Reading an antibody interface with a cro/C1-type protein

The target is an HTH cro/C1-type domain-containing protein from Actinomycetes, or possibly one domain of it. Its site is mostly helical, with a few loop residues, and mixes arginines and small polar side chains with an aromatic patch.

Target sequence: MERSEWTELRDRRMAEPGAAEAFEATRIAFELGRSVRELRERRGWSQRRLADQAGMTQSAVARFESGGTVPTIPVLERLARALGAELVVRLAPGADVA

The binder is an antibody Fv with a heavy chain (HC) and a light chain (LC).

Starting design: VH: QVQLQESGPGLVKPSETLSLTCTVSGFSLSYYVVHWVRQAPGKGLEWLGVIFYDDDSEYNTPFTSRLTISVDTSKNQFSLKLSSVTAADTAVYYCARLEFNYFEHWGQGTLVTVSS VL: EIVLTQSPDFQSVTPKEKVTITCRASQSTFLLKHWYQQKPDQSPKLLIKHTSELASGIPSRFSGSGSGTDFTLTINSLEAEDAATYYCQQNFGYIMTFGQGTKLEIK

This is the structural model for those sequences.
Amino acid sequence: MERSEWTELRDRRMAEPGAAEAFEATRIAFELGRSVRELRERRGWSQRRLADQAGMTQSAVARFESGGTVPTIPVLERLARALGAELVVRLAPGADVA
Amino acid sequence: QVQLQESGPGLVKPSETLSLTCTVSGFSLSYYVVHWVRQAPGKGLEWLGVIFYDDDSEYNTPFTSRLTISVDTSKNQFSLKLSSVTAADTAVYYCARLEFNYFEHWGQGTLVTVSS
Amino acid sequence: EIVLTQSPDFQSVTPKEKVTITCRASQSTFLLKHWYQQKPDQSPKLLIKHTSELASGIPSRFSGSGSGTDFTLTINSLEAEDAATYYCQQNFGYIMTFGQGTKLEIK
Repeated sequence: MERSEWTELRDRRMAEPGAAEAFEATRIAFELGRSVRELRERRGWSQRRLADQAGMTQSAVARFESGGTVPTIPVLERLARALGAELVVRLAPGADVA
Repeated sequence: QVQLQESGPGLVKPSETLSLTCTVSGFSLSYYVVHWVRQAPGKGLEWLGVIFYDDDSEYNTPFTSRLTISVDTSKNQFSLKLSSVTAADTAVYYCARLEFNYFEHWGQGTLVTVSS
Repeated sequence: EIVLTQSPDFQSVTPKEKVTITCRASQSTFLLKHWYQQKPDQSPKLLIKHTSELASGIPSRFSGSGSGTDFTLTINSLEAEDAATYYCQQNFGYIMTFGQGTKLEIK
């Protein structure tokens, strides 16, 4: 699907109040969960091993990696430290004239 | 070779507890978790829940008061107990292994009938 | 909770026809959808993962697409063996949800 086609589908469904916020939260959660899973798999680690290294439960790691939960910054920092990765957070101006 | 096999009684009386076992082989429980899914006759698939081996669980909301899922890693077995059953709990019960976000490996299913 | 609603519930189809099944999520998300085929007295079989990726061993006549709330499974040239019930599924917050199913029968 082309990027512009995706944007048009998104806009059609985002007319409802609160929908844009819900969609962005799921996008962020999904992308972060995937990144952590890929980093863990590259190291050959089980979810249990990542949990131990990050001071988390295995179930918490599993839920985070599935992309259905919105993480906190402290959670992300622990995961990044365990995986030897850097957490970078920035705010960028919006895509329109704002 | 990934294998999952459900077992348990085929008939359970109303108000009693339904108990099932899923025996697994061919994969490490450190990497994969097993879920329970059921299907009433002529109806769709209904996810029931999962147990993690740190003893945390996730249950579908309608079942939180009646469902217990457990695991015995030394036997490669998962157990399901559903209390206070009614005819509505008559279904084929499956165990299935989650691959990231989807189920690629399923057991053959076992039919449980709840009848007087 | 996100509800997945499939359409149609049932369709009688002729071999070689193109068949489209839809799965609508009650809430727009970035979540990917997965599709299963189930024949009578058999376990579900994964057809499509991640909205559009064919599972291993699945014929190329099956395809998937969609985003946001609207997702589709397409069978481009129906074979008699494709008579089955089809389910969409997603994982949100480690809660698995399935659509109610779409039954295809051969005319």

Numbering runs sequentially along each chain. Binder residues always carry HC or LC, and unprefixed residues belong to the target. All structures and binding outcomes here come from computation, not measurement.

At the start, CDR-H2 meets Q58, S59, A62 and R63, CDR-H3 reaches F30 and R37, and CDR-L1 covers the patch around F23 and T26. Each trial is compared with the working design, the best variant so far.

Trial 1 combines D to Y at HC position 54 with F to A at HC position 100, and predicted affinity decreases sharply. In the starting design, HC D54 hydrogen-bonds to the S59 side chain and the backbone of Q58 and S59, while HC F100 rests against F30 and R37. The variant cannot be placed reliably on the target. Losing either the polar anchor or the nonpolar bulk could be responsible.

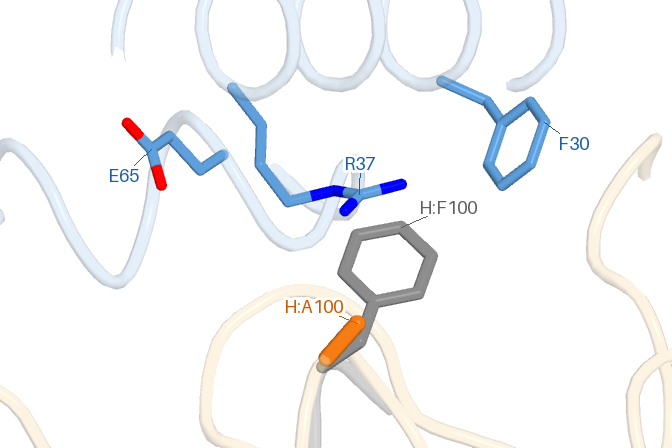
F to A at HC position 100, overlaid on the earlier pose, with the old side chain gray, the new one orange, and target F30, R37 and E65 blue. Throughout, dashed lines are the polar contacts of just the one model drawn; the text goes by what most predictions agree on, which may be fewer bonds.

Trial 2 pairs F to L at HC position 100 with K to S at LC position 33, for a large predicted gain. The binder shifts, and HC L100 lies against R34, R37 and E65. HC S30 gains a backbone hydrogen bond with Q47, the HC E99 backbone bonds to R37, and LC E53 forms a salt bridge with R34. Neither residue at LC position 33 contacts the target steadily, although removing a positive charge may suit this arginine-rich site. The credit cannot be divided, and both mutations enter the working design.

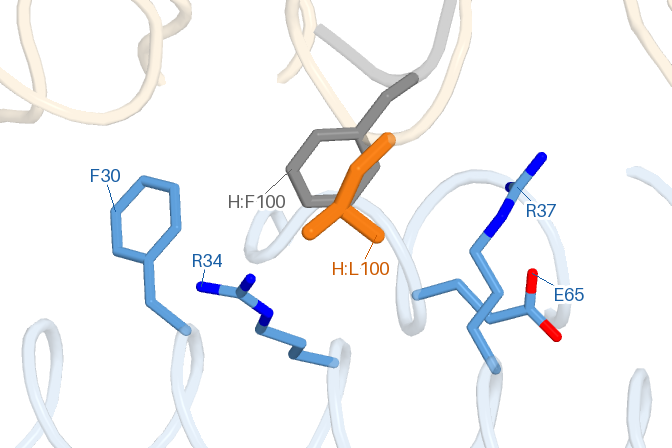
F to L at HC position 100, with target F30, R34, R37 and E65.

Trial 3, F to Y at HC position 52 with F to L at LC position 30, scores far below the working design. HC F52 normally covers Q58, S59, A62 and R63, and LC F30 nestles among F23, T26, R27 and F30. Both broad contacts are altered at once, and no dependable model of the complex emerges to show which matters more.

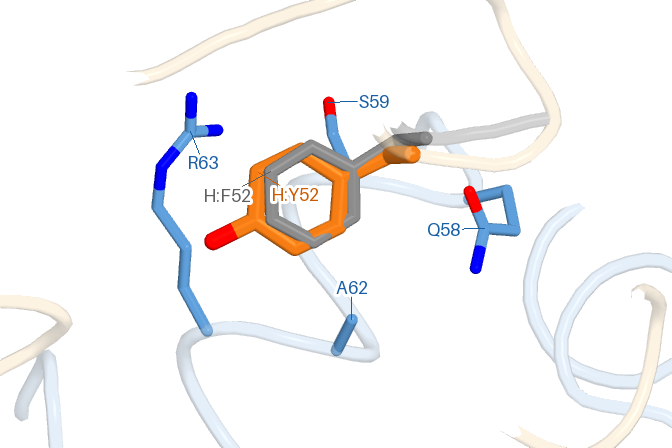
F to Y at HC position 52, with target Q58, S59, A62 and R63.

In trial 4, Y to G at HC position 53 increases predicted affinity. The tyrosine leans on R48 and Q58 and bonds to Q58 through its backbone, whereas glycine only grazes Q58, and HC F52 loses its Q58 contact too. These losses do not explain the gain, though glycine may let the loop sit with less strain. The working design takes this mutation.

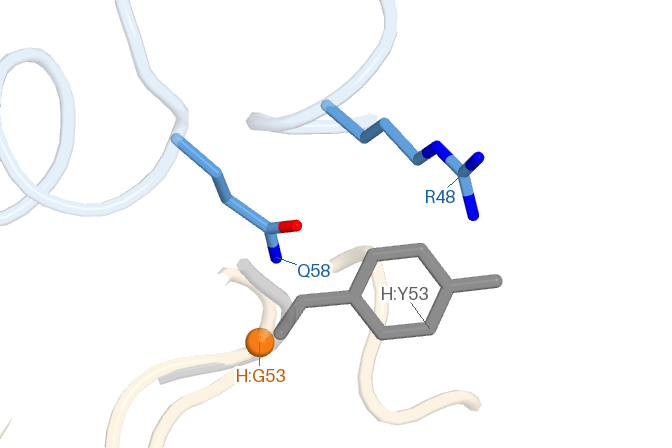
Y to G at HC position 53, beside target R48 and Q58.

Trial 5 changes T to L at LC position 29 and brings a predicted loss. Threonine skims F23 and T26, and leucine skims only T26, so the extra bulk finds no pocket. Elsewhere, contacts form with F30 and S66, but LC H50 loses a hydrogen bond to R34, which may outweigh them.

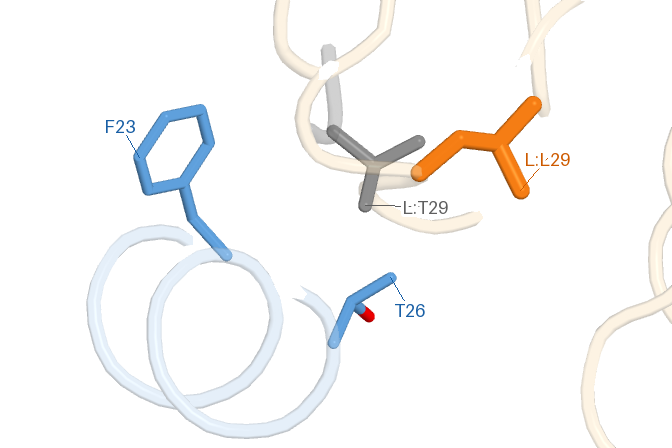
T to L at LC position 29, near target F23 and T26.

In trial 6, N to F at HC position 101 is predicted to be very damaging. Asparagine touches S66 and hydrogen-bonds to its backbone. Phenylalanine reaches both F30 and S66, but its ring cannot make that bond, and the salt bridge from LC E53 to R34 also disappears. New contacts, including a bond from LC N91 to the S66 backbone, apparently fail to compensate.

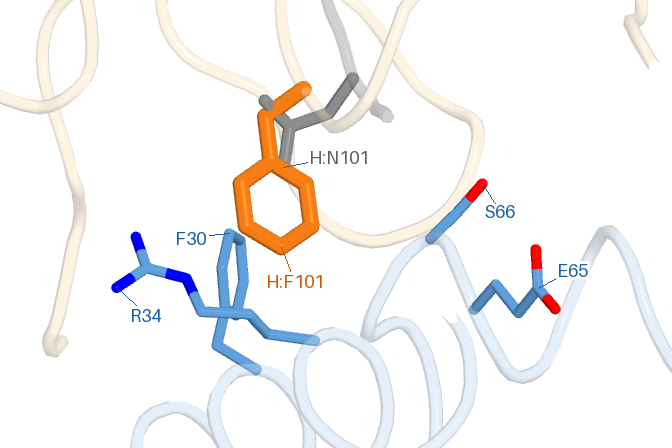
N to F at HC position 101, with target F30, R34, E65 and S66.

Trial 7 joins F to Y at HC position 52 with N to Y at HC position 101, and predicted affinity decreases. HC Y52 keeps the same neighbours as phenylalanine. HC Y101 touches F30 and S66 and bonds to the backbone of F30 instead of S66. Several light-chain contacts rearrange, and LC H50 loses its bond to R34. Either mutation could carry the cost.

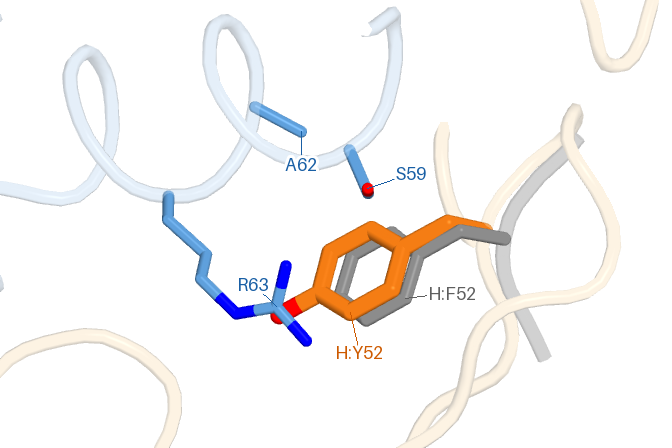
F to Y at HC position 52, against target S59, A62 and R63.

Trial 8 makes D to Y at HC position 54 alone, with a large predicted loss. The small aspartate fits against Q58 and S59, bonding to both the backbone and side chain of S59. With tyrosine the binding arrangement is uncertain, plausibly because a bulky ring cannot reproduce this close polar fit. This mutation could be enough to account for trial 1.

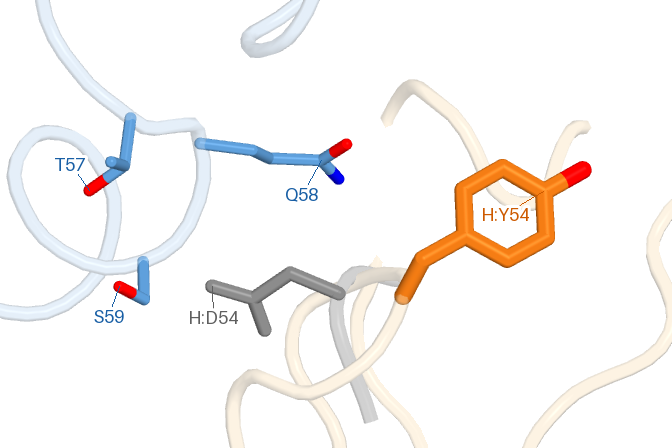
D to Y at HC position 54, with target T57, Q58 and S59.

Trial 9 isolates F to Y at HC position 52, which scores below the working design. The ring still meets S59, A62 and R63. Despite some new contacts elsewhere, HC D56 loses its hydrogen bond to S59 and LC Y94 leaves S66, suggesting that the added hydroxyl unsettles its surroundings.

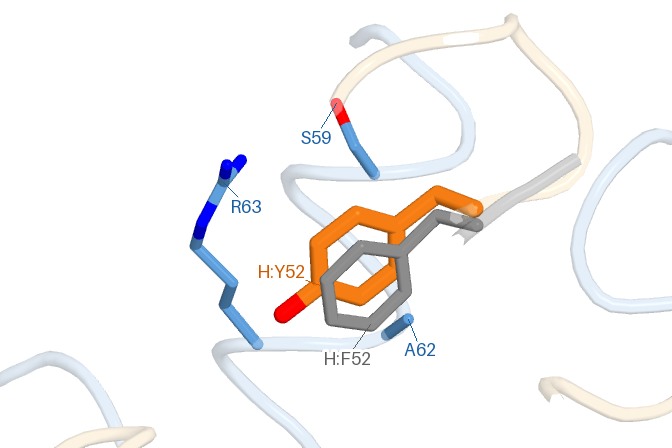
F to Y at HC position 52, alongside target S59, A62 and R63.

With Y to I at HC position 32, trial 10 decreases predicted affinity. Tyrosine makes only glancing contact with R37, as isoleucine does with R37 and Q47. HC E99 gains a salt bridge to R37, but HC Y31 loses its bond to the G44 backbone. HC Y32 may therefore serve mainly to position its own loop.

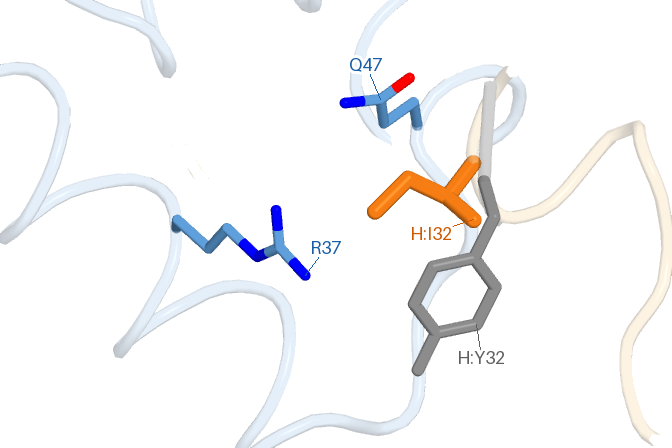
Y to I at HC position 32, near target R37 and Q47.

Trial 11 combines G to H at HC position 53 with H to R at LC position 50 and is predicted to be damaging. HC H53 restores packing and a backbone bond to Q58, while HC S30 loses its bond to Q47. LC R50 still touches R34, but replaces a hydrogen bond with two positive charges side by side. Repulsion is a plausible cause, though the pairing leaves this unproven.

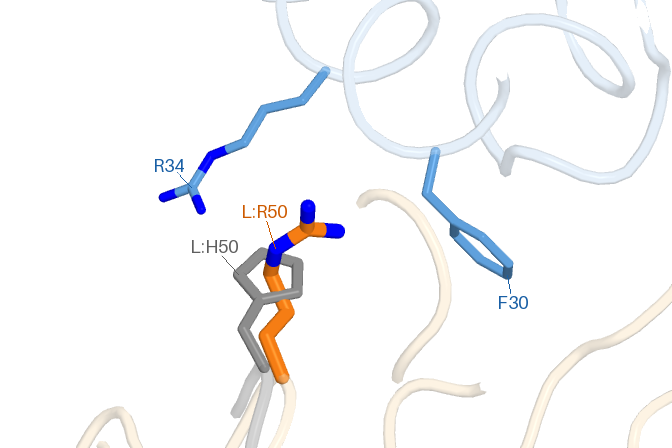
H to R at LC position 50, with target F30 and R34.

In trial 12, S to E at LC position 28 lowers predicted affinity steeply. Serine sits against R10 and M14. Glutamate might seem a natural partner for R10, but it ends up near E16, where the negative charges probably repel. Even an arginine-rich target has acidic spots.

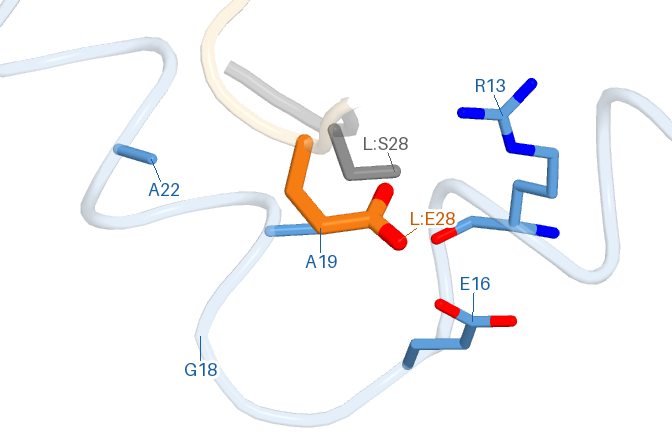
S to E at LC position 28, with the old binder overlaid on the new pose, near target R13, E16 and A19.

Trial 13, S to K at HC position 30, gives a large predicted loss. The serine backbone hydrogen-bonds to the backbone of Q47 and R48. Lysine merely brushes S46, and HC Y31 loses its bond to G44. The long, positive side chain seems to prevent the close approach that backbone pairing needs.

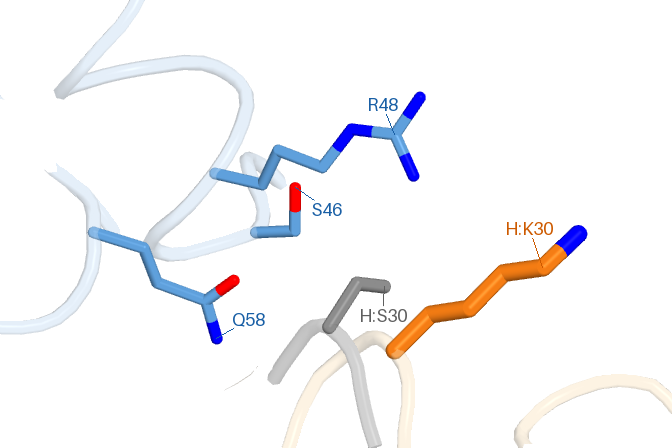
S to K at HC position 30, with target S46, R48 and Q58.

In trial 14, M to L at LC position 96 is predicted to be advantageous. Neither side chain has a lasting contact with the target, but LC F92 now reaches F30. The branched, less flexible leucine may help by shaping CDR-L3 from within. The mutation joins the working design.

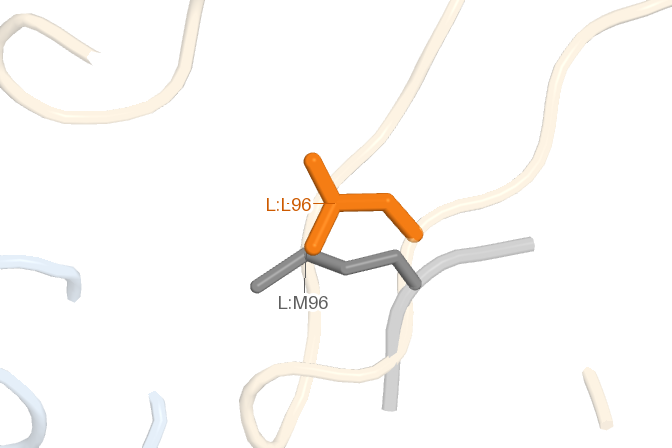
M to L at LC position 96, with no target residue close enough to draw.

Trial 15 pairs F to H at HC position 52 with G to N at HC position 53, and scores far below the working design. A smaller, polar ring replaces the one covering S59, A62 and R63, and the glycine near Q58 gains a side chain. No trustworthy placement results, so poorer packing and a stiffer loop remain conjectures.

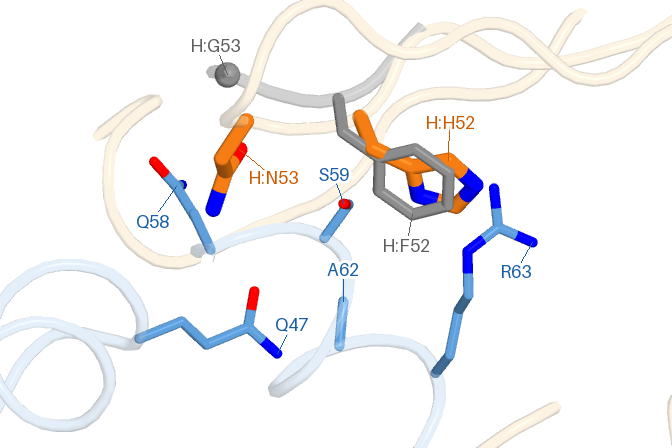
F to H at HC position 52 and G to N at HC position 53, overlaid on the earlier pose, with target Q47, Q58, S59, A62 and R63.

Trial 16 combines N to F at HC position 101 with Y to N at LC position 94, and predicted affinity decreases greatly. HC F101 again gains F30 but forfeits the S66 backbone bond, while LC N94 keeps the tyrosine's contact with R63 but not S66. LC H50 also parts from R34, and HC L100 from E65. Given trial 6, the heavy-chain mutation could explain the loss by itself.

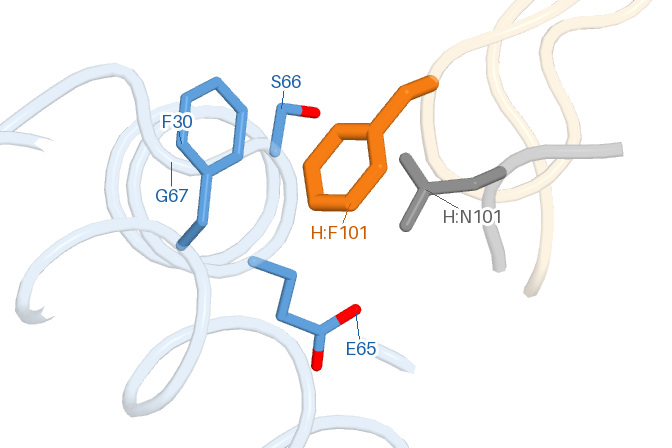
N to F at HC position 101, with target F30, E65, S66 and G67.

Trial 17 changes D to T at HC position 54, at a large predicted loss. The aspartate's hold on Q58 and S59 gives way to a complex that cannot be modelled with confidence. Threonine is small and polar, so bulk alone is unlikely to explain this position. Together with trial 8, this points to the carboxylate itself.

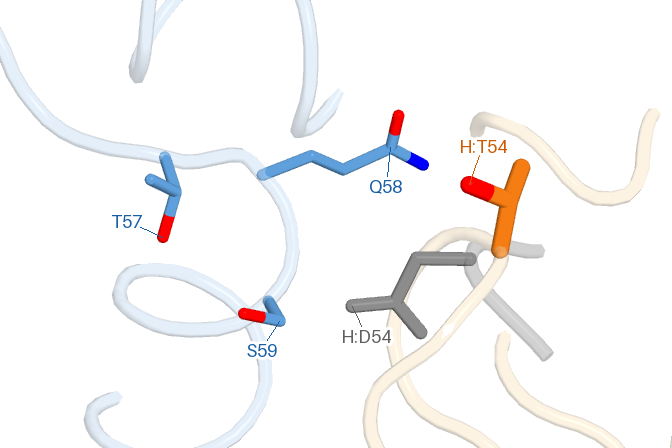
D to T at HC position 54, beside target T57, Q58 and S59.

The best design overall comes from trial 14 and scores far above the start, with a confidently predicted interface. It carries Y to G at HC position 53, F to L at HC position 100, K to S at LC position 33 and M to L at LC position 96.

Final design: VH: QVQLQESGPGLVKPSETLSLTCTVSGFSLSYYVVHWVRQAPGKGLEWLGVIFGDDDSEYNTPFTSRLTISVDTSKNQFSLKLSSVTAADTAVYYCARLELNYFEHWGQGTLVTVSS VL: EIVLTQSPDFQSVTPKEKVTITCRASQSTFLLSHWYQQKPDQSPKLLIKHTSELASGIPSRFSGSGSGTDFTLTINSLEAEDAATYYCQQNFGYILTFGQGTKLEIK

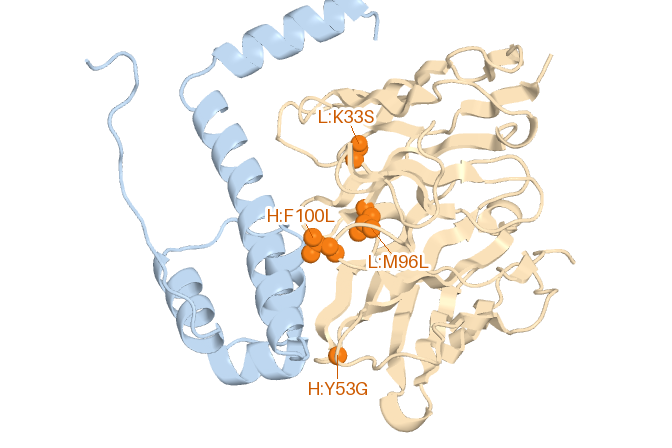
The whole final complex, with the target pale blue, the binder pale orange and side chains that differ from the start as orange spheres.

The predictions favor compact polar residues where the binder meets the target's backbone: HC D54 at S59, HC N101 at S66 and HC S30 at Q47. The favored design meets arginines with acids or hydrogen-bond partners, placing HC D56 and HC E58 at R63, LC H50 and LC E53 at R34, and LC D70 at R10. Its nonpolar contacts include HC F52 over A62, HC L100 along R34 and R37, and LC F30 and LC F92 around T26 and F30. Glycine at HC position 53 and leucine at LC position 96 are preferred despite little or no contact, while HC L100 and LC S33 are supported only as a pair.

The predictions disfavor replacing HC D54, adding a hydroxyl to HC F52, putting phenylalanine at HC position 101 or lysine at HC position 30, and bringing like charges near E16 or, probably, R34. Even at the fringe, LC T29 and HC Y32 fare better than the aliphatic replacements tried.